Our target is the Asp23/Gls24 family envelope stress response protein from Chloroflexota.

Target sequence: MSETNPLGNIFVSHRAIASIAHMAAIESYGVVGLAAKNLAEDLANKIVKDPSKGVEVEFKDDGIIVDLYIIVEYGTRIKMVTSSVAENVRYQIEKWLELPVKEVNVHVRGLRISDTD

Starting nanobody: QVQLVESGGGLVQTGGSLRLSCAASGRTFSNGDVGWFRQAPGKEREFVSSIHWSLEITFYANSVKGRFTISRDNAKNTVYLQMNSLKAEDTAVYYCAAADPDQPRPFREETFDYWGQGTQVTVSS

Here is the predicted structure of the unmutated complex.
Amino acid sequence: MSETNPLGNIFVSHRAIASIAHMAAIESYGVVGLAAKNLAEDLANKIVKDPSKGVEVEFKDDGIIVDLYIIVEYGTRIKMVTSSVAENVRYQIEKWLELPVKEVNVHVRGLRISDTD
Amino acid sequence: QVQLVESGGGLVQTGGSLRLSCAASGRTFSNGDVGWFRQAPGKEREFVSSIHWSLEITFYANSVKGRFTISRDNAKNTVYLQMNSLKAEDTAVYYCAAADPDQPRPFREETFDYWGQGTQVTVSS
């Protein structure tokens, strides 16, 4: 496989990368869940469980680009949440797969009001 | 202590198929990744495939991608390796290996702490 995997002899699927990114994002403080990129407006902010629905992965020569679509808890500092998600996603992908991550782009699709504990 | 037992090896003709099984005794695979490695005579053991314990994450050596499929059956606490379109170069002892939870790089030997005794697969012309 000639994808940008530095291991060369190991196939790593878009779905594997998306699954790791999804888990890293939902573990991040302030993230309620992921949403699809292009949901119709009446389905806006619907939380998806399938990683392929809220994470996009693109292979480039020198690494990968990851786009995530998140729903953030109302009242949190959105820029802090998105930065934290980007850092955690990059860390987990690079740790798990030894793949260089060129970009992690975090898009806020909506906000949720929740009963705080 | 976990004990891993491989089964399903044997002699098969080129182009044939086999399904290997790996069962754990004493505990479940539910928290750790499971992989298959193989070693041909005179060669170093090499990675074949691995599967994440809870996510749809699978890894394959390029030499087997498209021919081999790894799967797990949590109800039977068993991991399978379906081997199709077998070639002479697939002849080897196949080892099942299991990792503790949260171990990265599930394609490296050092990631896996528990190993089976191996099952022989022989592909003849």

Every structure and binding outcome here comes from computation rather than experiment.

## Round 1: I57Y, Q103M, F107L

Numbering sequentially along each chain, we begin with binder mutations I57Y, Q103M and F107L. This variant's affinity is estimated to be lower than that of the starting design, our current lead.

In the lead, I57 in CDR2 rests against the target's helical A16 and S19. In CDR3, Q103 grazes target W96, and F107 lies against target I10 and L97. The variant cannot be placed reliably, so its contacts offer no explanation.

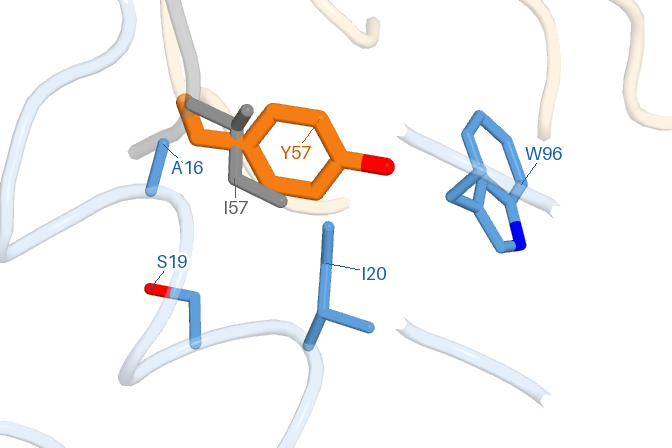
I57Y overlaid on the earlier pose near target A16 and S19, with the old side chain gray, the new orange and target residues blue. Here and below, any dashes link polar atoms that lie close in one sampled model; the text follows the consensus of the predictions, so the two can differ.

## Round 2: T58K, R108K

Computed against the current lead, T58K with R108K is about flat for binding, and we keep neither.

Position 58 stays peripheral, brushing target A16 instead of F11. K108 drops arginine's salt bridge to target E98, and some CDR3 packing disappears. That bridge seems dispensable here.

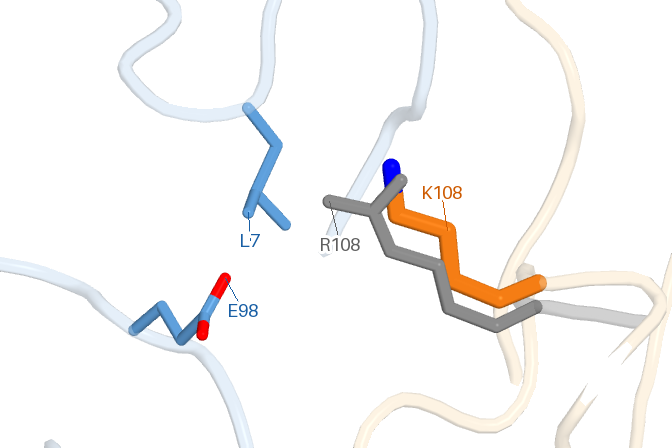
R108K near target L7 and E98.

## Round 3: I57T, Q103F, P106I

I57T, Q103F and P106I yield a binder predicted to grip less firmly than the current lead.

No dependable pose emerges. The original P106 leans on target W96, and replacing a rigid proline may loosen the loop, but we cannot separate the three mutations.

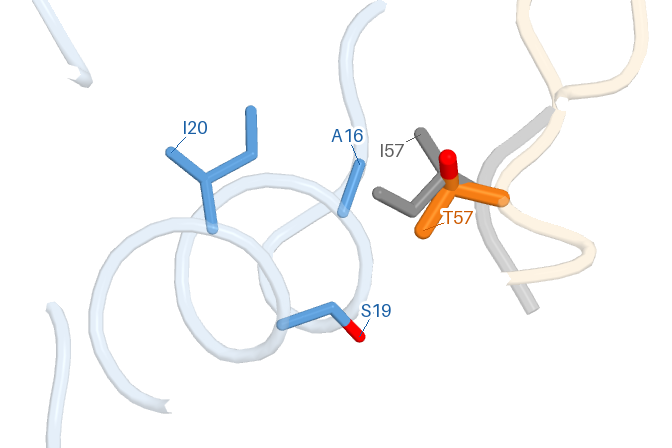
I57T overlaid on the earlier pose near target A16, S19 and I20.

## Round 4: D102W, R105I, F107I

With D102W, R105I and F107I, predicted binding strength shrinks.

The lead's R105 shares a backbone hydrogen bond with target W96 and a salt bridge with target E98. The isoleucines remove that positive charge and the ring at 107, while W102 adds bulk at the edge. With the pose uncertain, any could matter.

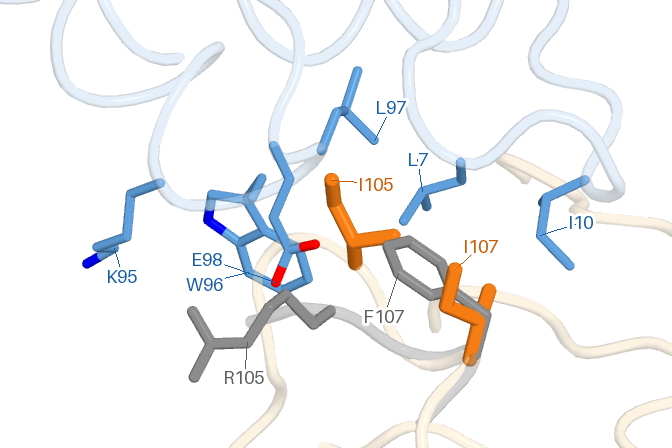
R105I and F107I overlaid on the earlier pose near target I10, W96, L97 and E98.

## Round 5: L55R, P104A, P106Y, F107L

Combine L55R, P104A, P106Y and F107L, and estimated affinity falls below the current lead's.

Both prolines originally touch target W96, P104 also meets target K95, and L55 skims target S19. Losing the prolines could reshape CDR3, though we again lack a trustworthy pose.

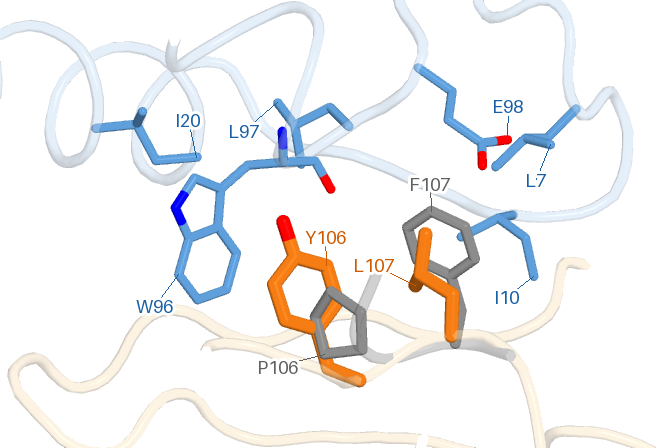
F107L and P106Y overlaid on the earlier pose near target I10, W96 and L97.

## Round 6: D33I, I57T

Set against the current lead, D33I with I57T computes as strongly positive for binding. We carry both forward.

T57 still touches target A16, and its hydroxyl adds a hydrogen bond to that residue's backbone. Its neighbors engage too: the backbones of binder L55 and E56 bond to target S19 and R15, respectively, and L55 reaches target W96.

In CDR1, D33 grazes target W96, whereas I33 makes no lasting contact. Removing a charge beside that ring may help, as may the closer CDR2 fit, but neither mutation is tested alone.

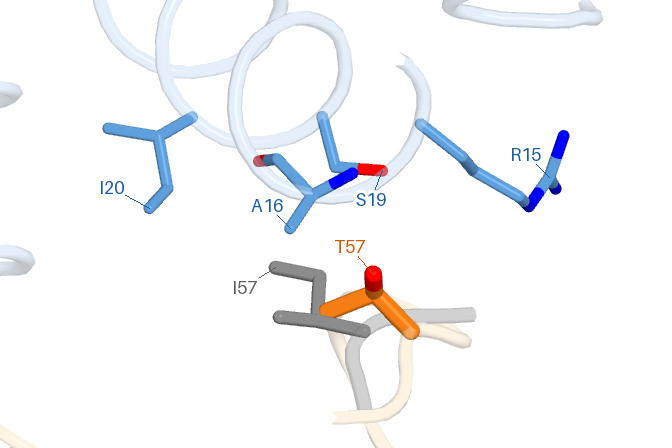
I57T near target R15, A16 and S19.

## Round 7: D102N, Q103R, F107Y

D102N, Q103R and F107Y give a binder expected to hold the target less firmly than the current lead.

Y107 preserves the ring's contacts with target L7, I10 and L97, adding hydrogen bonds to target E98 and the L97 backbone. Positions 102 and 103 remain marginal. Meanwhile, the recently gained CDR2 hydrogen bonds vanish, which may outweigh the additions.

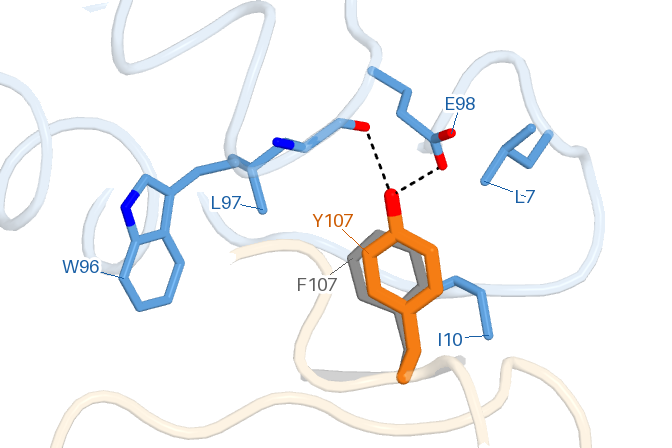
F107Y near target I10, L97 and E98.

## Round 8: T57V, Q103R

For the T57V and Q103R variant, modelled binding weakens.

Valine keeps contact with target A16 but has no hydroxyl to bond with it, and R103 only brushes target W96. Binder I33 now meets that tryptophan, but L55 leaves it, and L55 and E56 lose their backbone bonds. A looser CDR2 is a plausible cause, arising from either mutation.

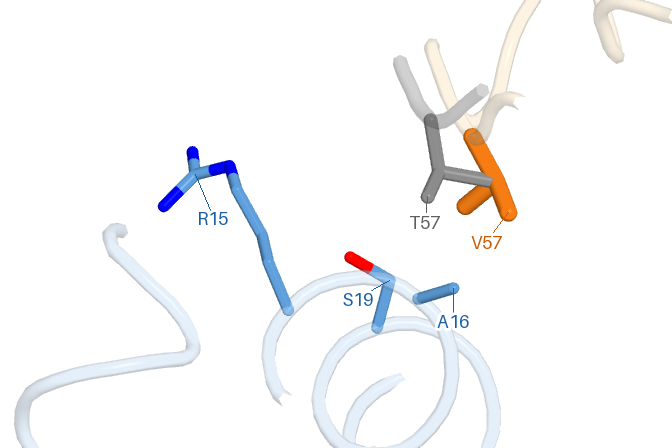
T57V near target R15, A16 and S19.

## Round 9: V34T, D102N, F107Y

With V34T, D102N and F107Y, affinity is estimated to be higher than the current lead's. This becomes our lead.

Y107 again bonds to target E98 and the L97 backbone, while lying against both and target I10. Binder T57 loses its hydrogen bond, and R105 its salt bridge.

Compare round 7: the only differences are T34 and keeping Q103. Neither makes steady target contact, so the contacts don't explain the reversal, and tyrosine cannot take sole credit.

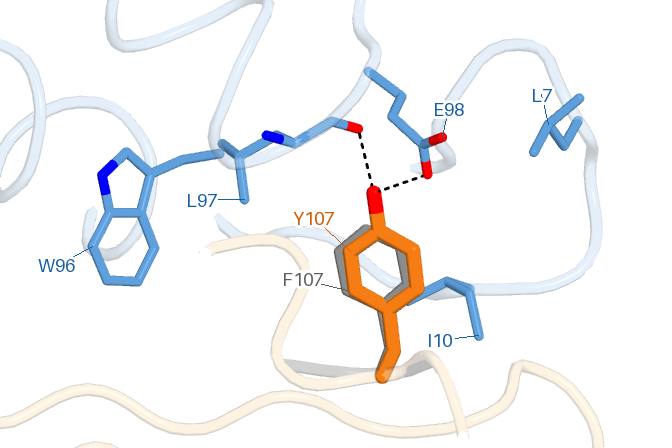
F107Y beside target I10, L97 and E98.

## Round 10: N102L, P104T

The computed effect of N102L with P104T is negative for binding, relative to the current lead.

L102 loses a faint touch on target W96. T104 maintains contact with target K95 and W96 and adds a bond to the K95 backbone, while binder R105 regains its salt bridge. These gains don't account for a decline; perhaps proline's rigidity matters more.

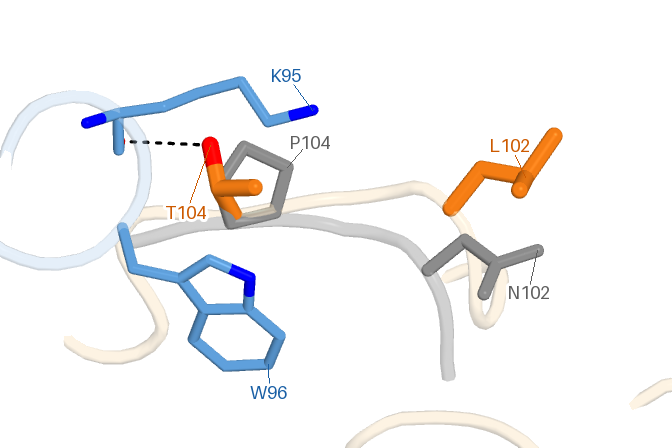
P104T and N102L near target K95 and W96.

## Round 11: H52I, T57W, R105L, Y107F

H52I, T57W, R105L and Y107F produce a binder predicted to grip far less firmly than the current lead.

I52 still meets target W96, and W57 spreads across target A16, S19 and I20. But L105 loses the bond to target K95's backbone, and F107 loses tyrosine's hydrogen bonds. Binder L55 and F59 also leave target W96 and A16, respectively. Extra hydrophobic surface apparently fails to compensate.

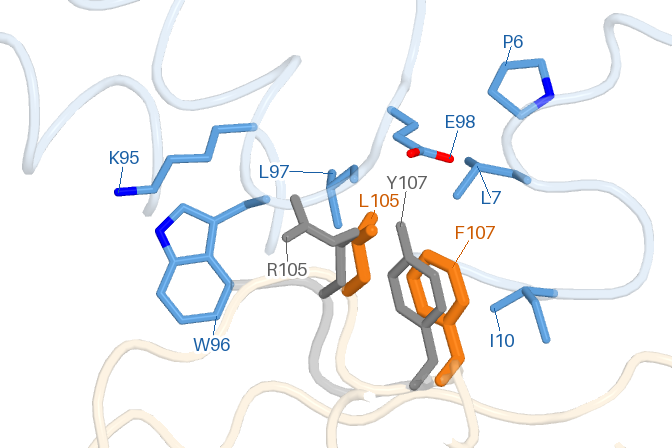
Y107F and R105L near target K95, W96, L97 and E98.

## Round 12: L55S, Y107R

With L55S and Y107R, expected binding strength shrinks sharply.

In the current lead, L55 nestles against target S19, M23 and W96. Serine is probably too small to do that, and arginine replaces the ring at 107 with a flexible, charged chain beside the target's nonpolar I10 and L97. We have no reliable pose to check either idea.

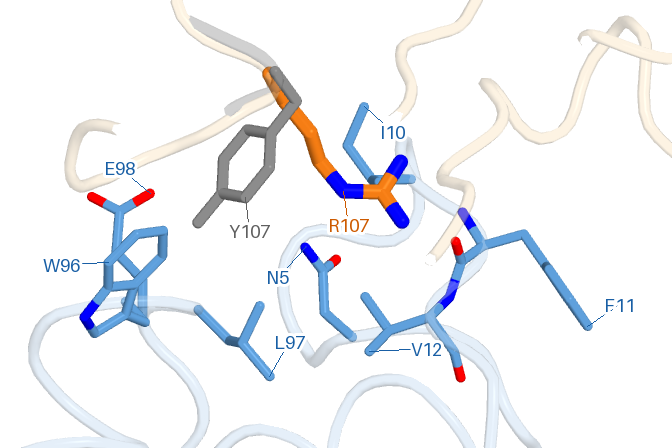
Y107R overlaid on the earlier pose near target I10, L97 and E98.

## Round 13: F59Y, R105Y, R108K

For F59Y, R105Y and R108K, estimated affinity is far below the current lead's.

The lead's F59 sits against target A16 and L97, where a hydroxyl may fit poorly, and both arginines engage target E98. The variant finds no convincing pose. R108K appears tolerable in round 2, which tentatively points toward the tyrosines.

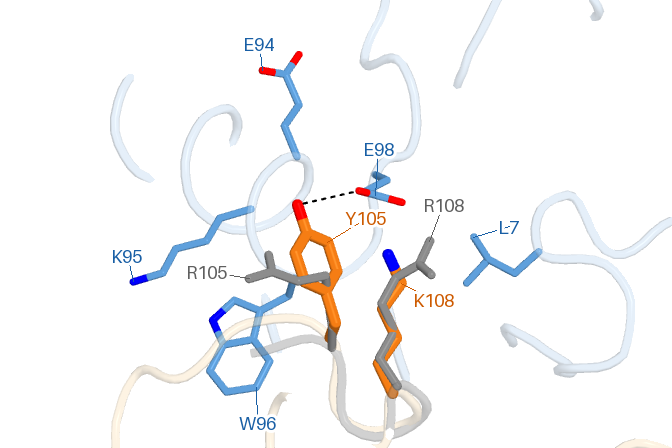
R105Y and R108K near target K95, W96 and E98.

## Round 14: T57V, D100G, Q103R, E109P

Computed against the current lead, T57V, D100G, Q103R and E109P are together positive for binding. All four go forward.

V57 retains target A16 and adds contact with target R15. Unlike in round 8, the threonine it replaces has no hydrogen bond to the target to lose. R103 stays peripheral, and positions 100 and 109 make no stable contact before or after. Altered loop shape or reduced negative charge might contribute.

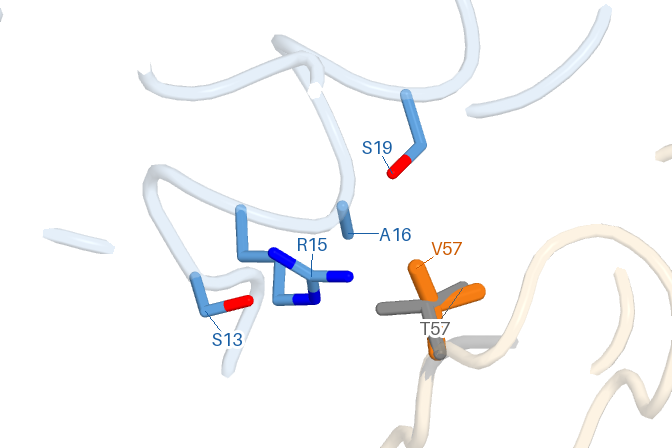
T57V beside target R15 and A16.

## Round 15: E56D, F59L, P101V, R103K

E56D, F59L, P101V and R103K yield a binder modelled to hold on far less firmly than the current lead.

D56 gains a salt bridge to target R15 and a backbone bond to target S19. L59 keeps target L97 but trades A16 for V12. Positions 101 and 103 stay marginal, yet binder P104 leaves target W96 as N102 moves against it. Losing the ring or rearranging CDR3 may outweigh the polar gains.

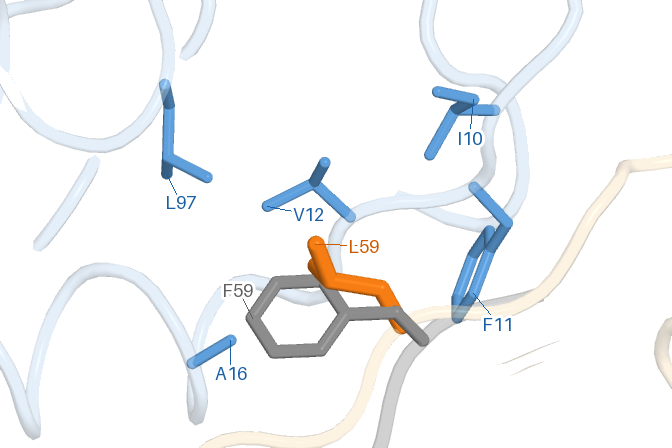
F59L near target V12, A16 and L97.

## What the predictions favor

Our best design comes from round 14, with far stronger predicted binding than the start. It carries D33I, V34T, I57V, D100G, D102N, Q103R, F107Y and E109P.

Final sequence: QVQLVESGGGLVQTGGSLRLSCAASGRTFSNGITGWFRQAPGKEREFVSSIHWSLEVTFYANSVKGRFTISRDNAKNTVYLQMNSLKAEDTAVYYCAAAGPNRPRPYRPETFDYWGQGTQVTVSS

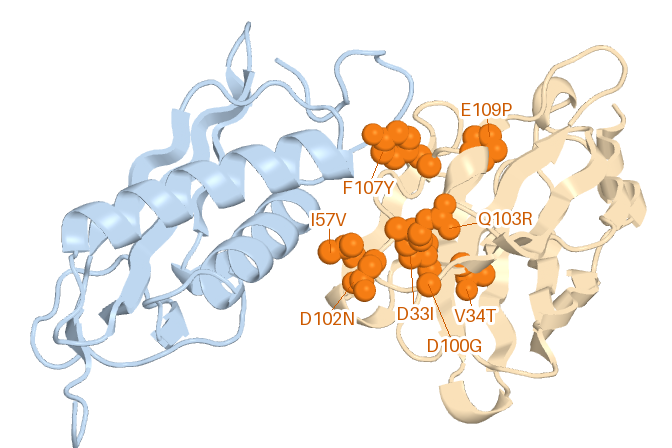
The final complex, with the target pale blue, the binder pale orange and mutated side chains as orange spheres.

So what does this target want? Its loop from G8 to F11 meets binder framework residues that we never vary. Y60 and N62 supply hydrogen bonds, while F47 and K65 cover target I10 and F11.

Around target W96 and L97, the predictions favor rings and nonpolar side chains: binder H52, L55, F59, P104 and P106. They also favor an aromatic at 107, where tyrosine can bond to target E98. Binder R105 and R108 complete that patch, though the R108 salt bridge looks negotiable. Against target A16, compact threonine or valine suits position 57, depending on its surroundings.

The predictions discourage combinations that put bulky aromatics at 57, remove the ring at 107, or replace F59, R105 or the contacting prolines. Since these mutations always arrive in groups, judge each in context: a new hydrogen bond or salt bridge does not guarantee stronger predicted binding.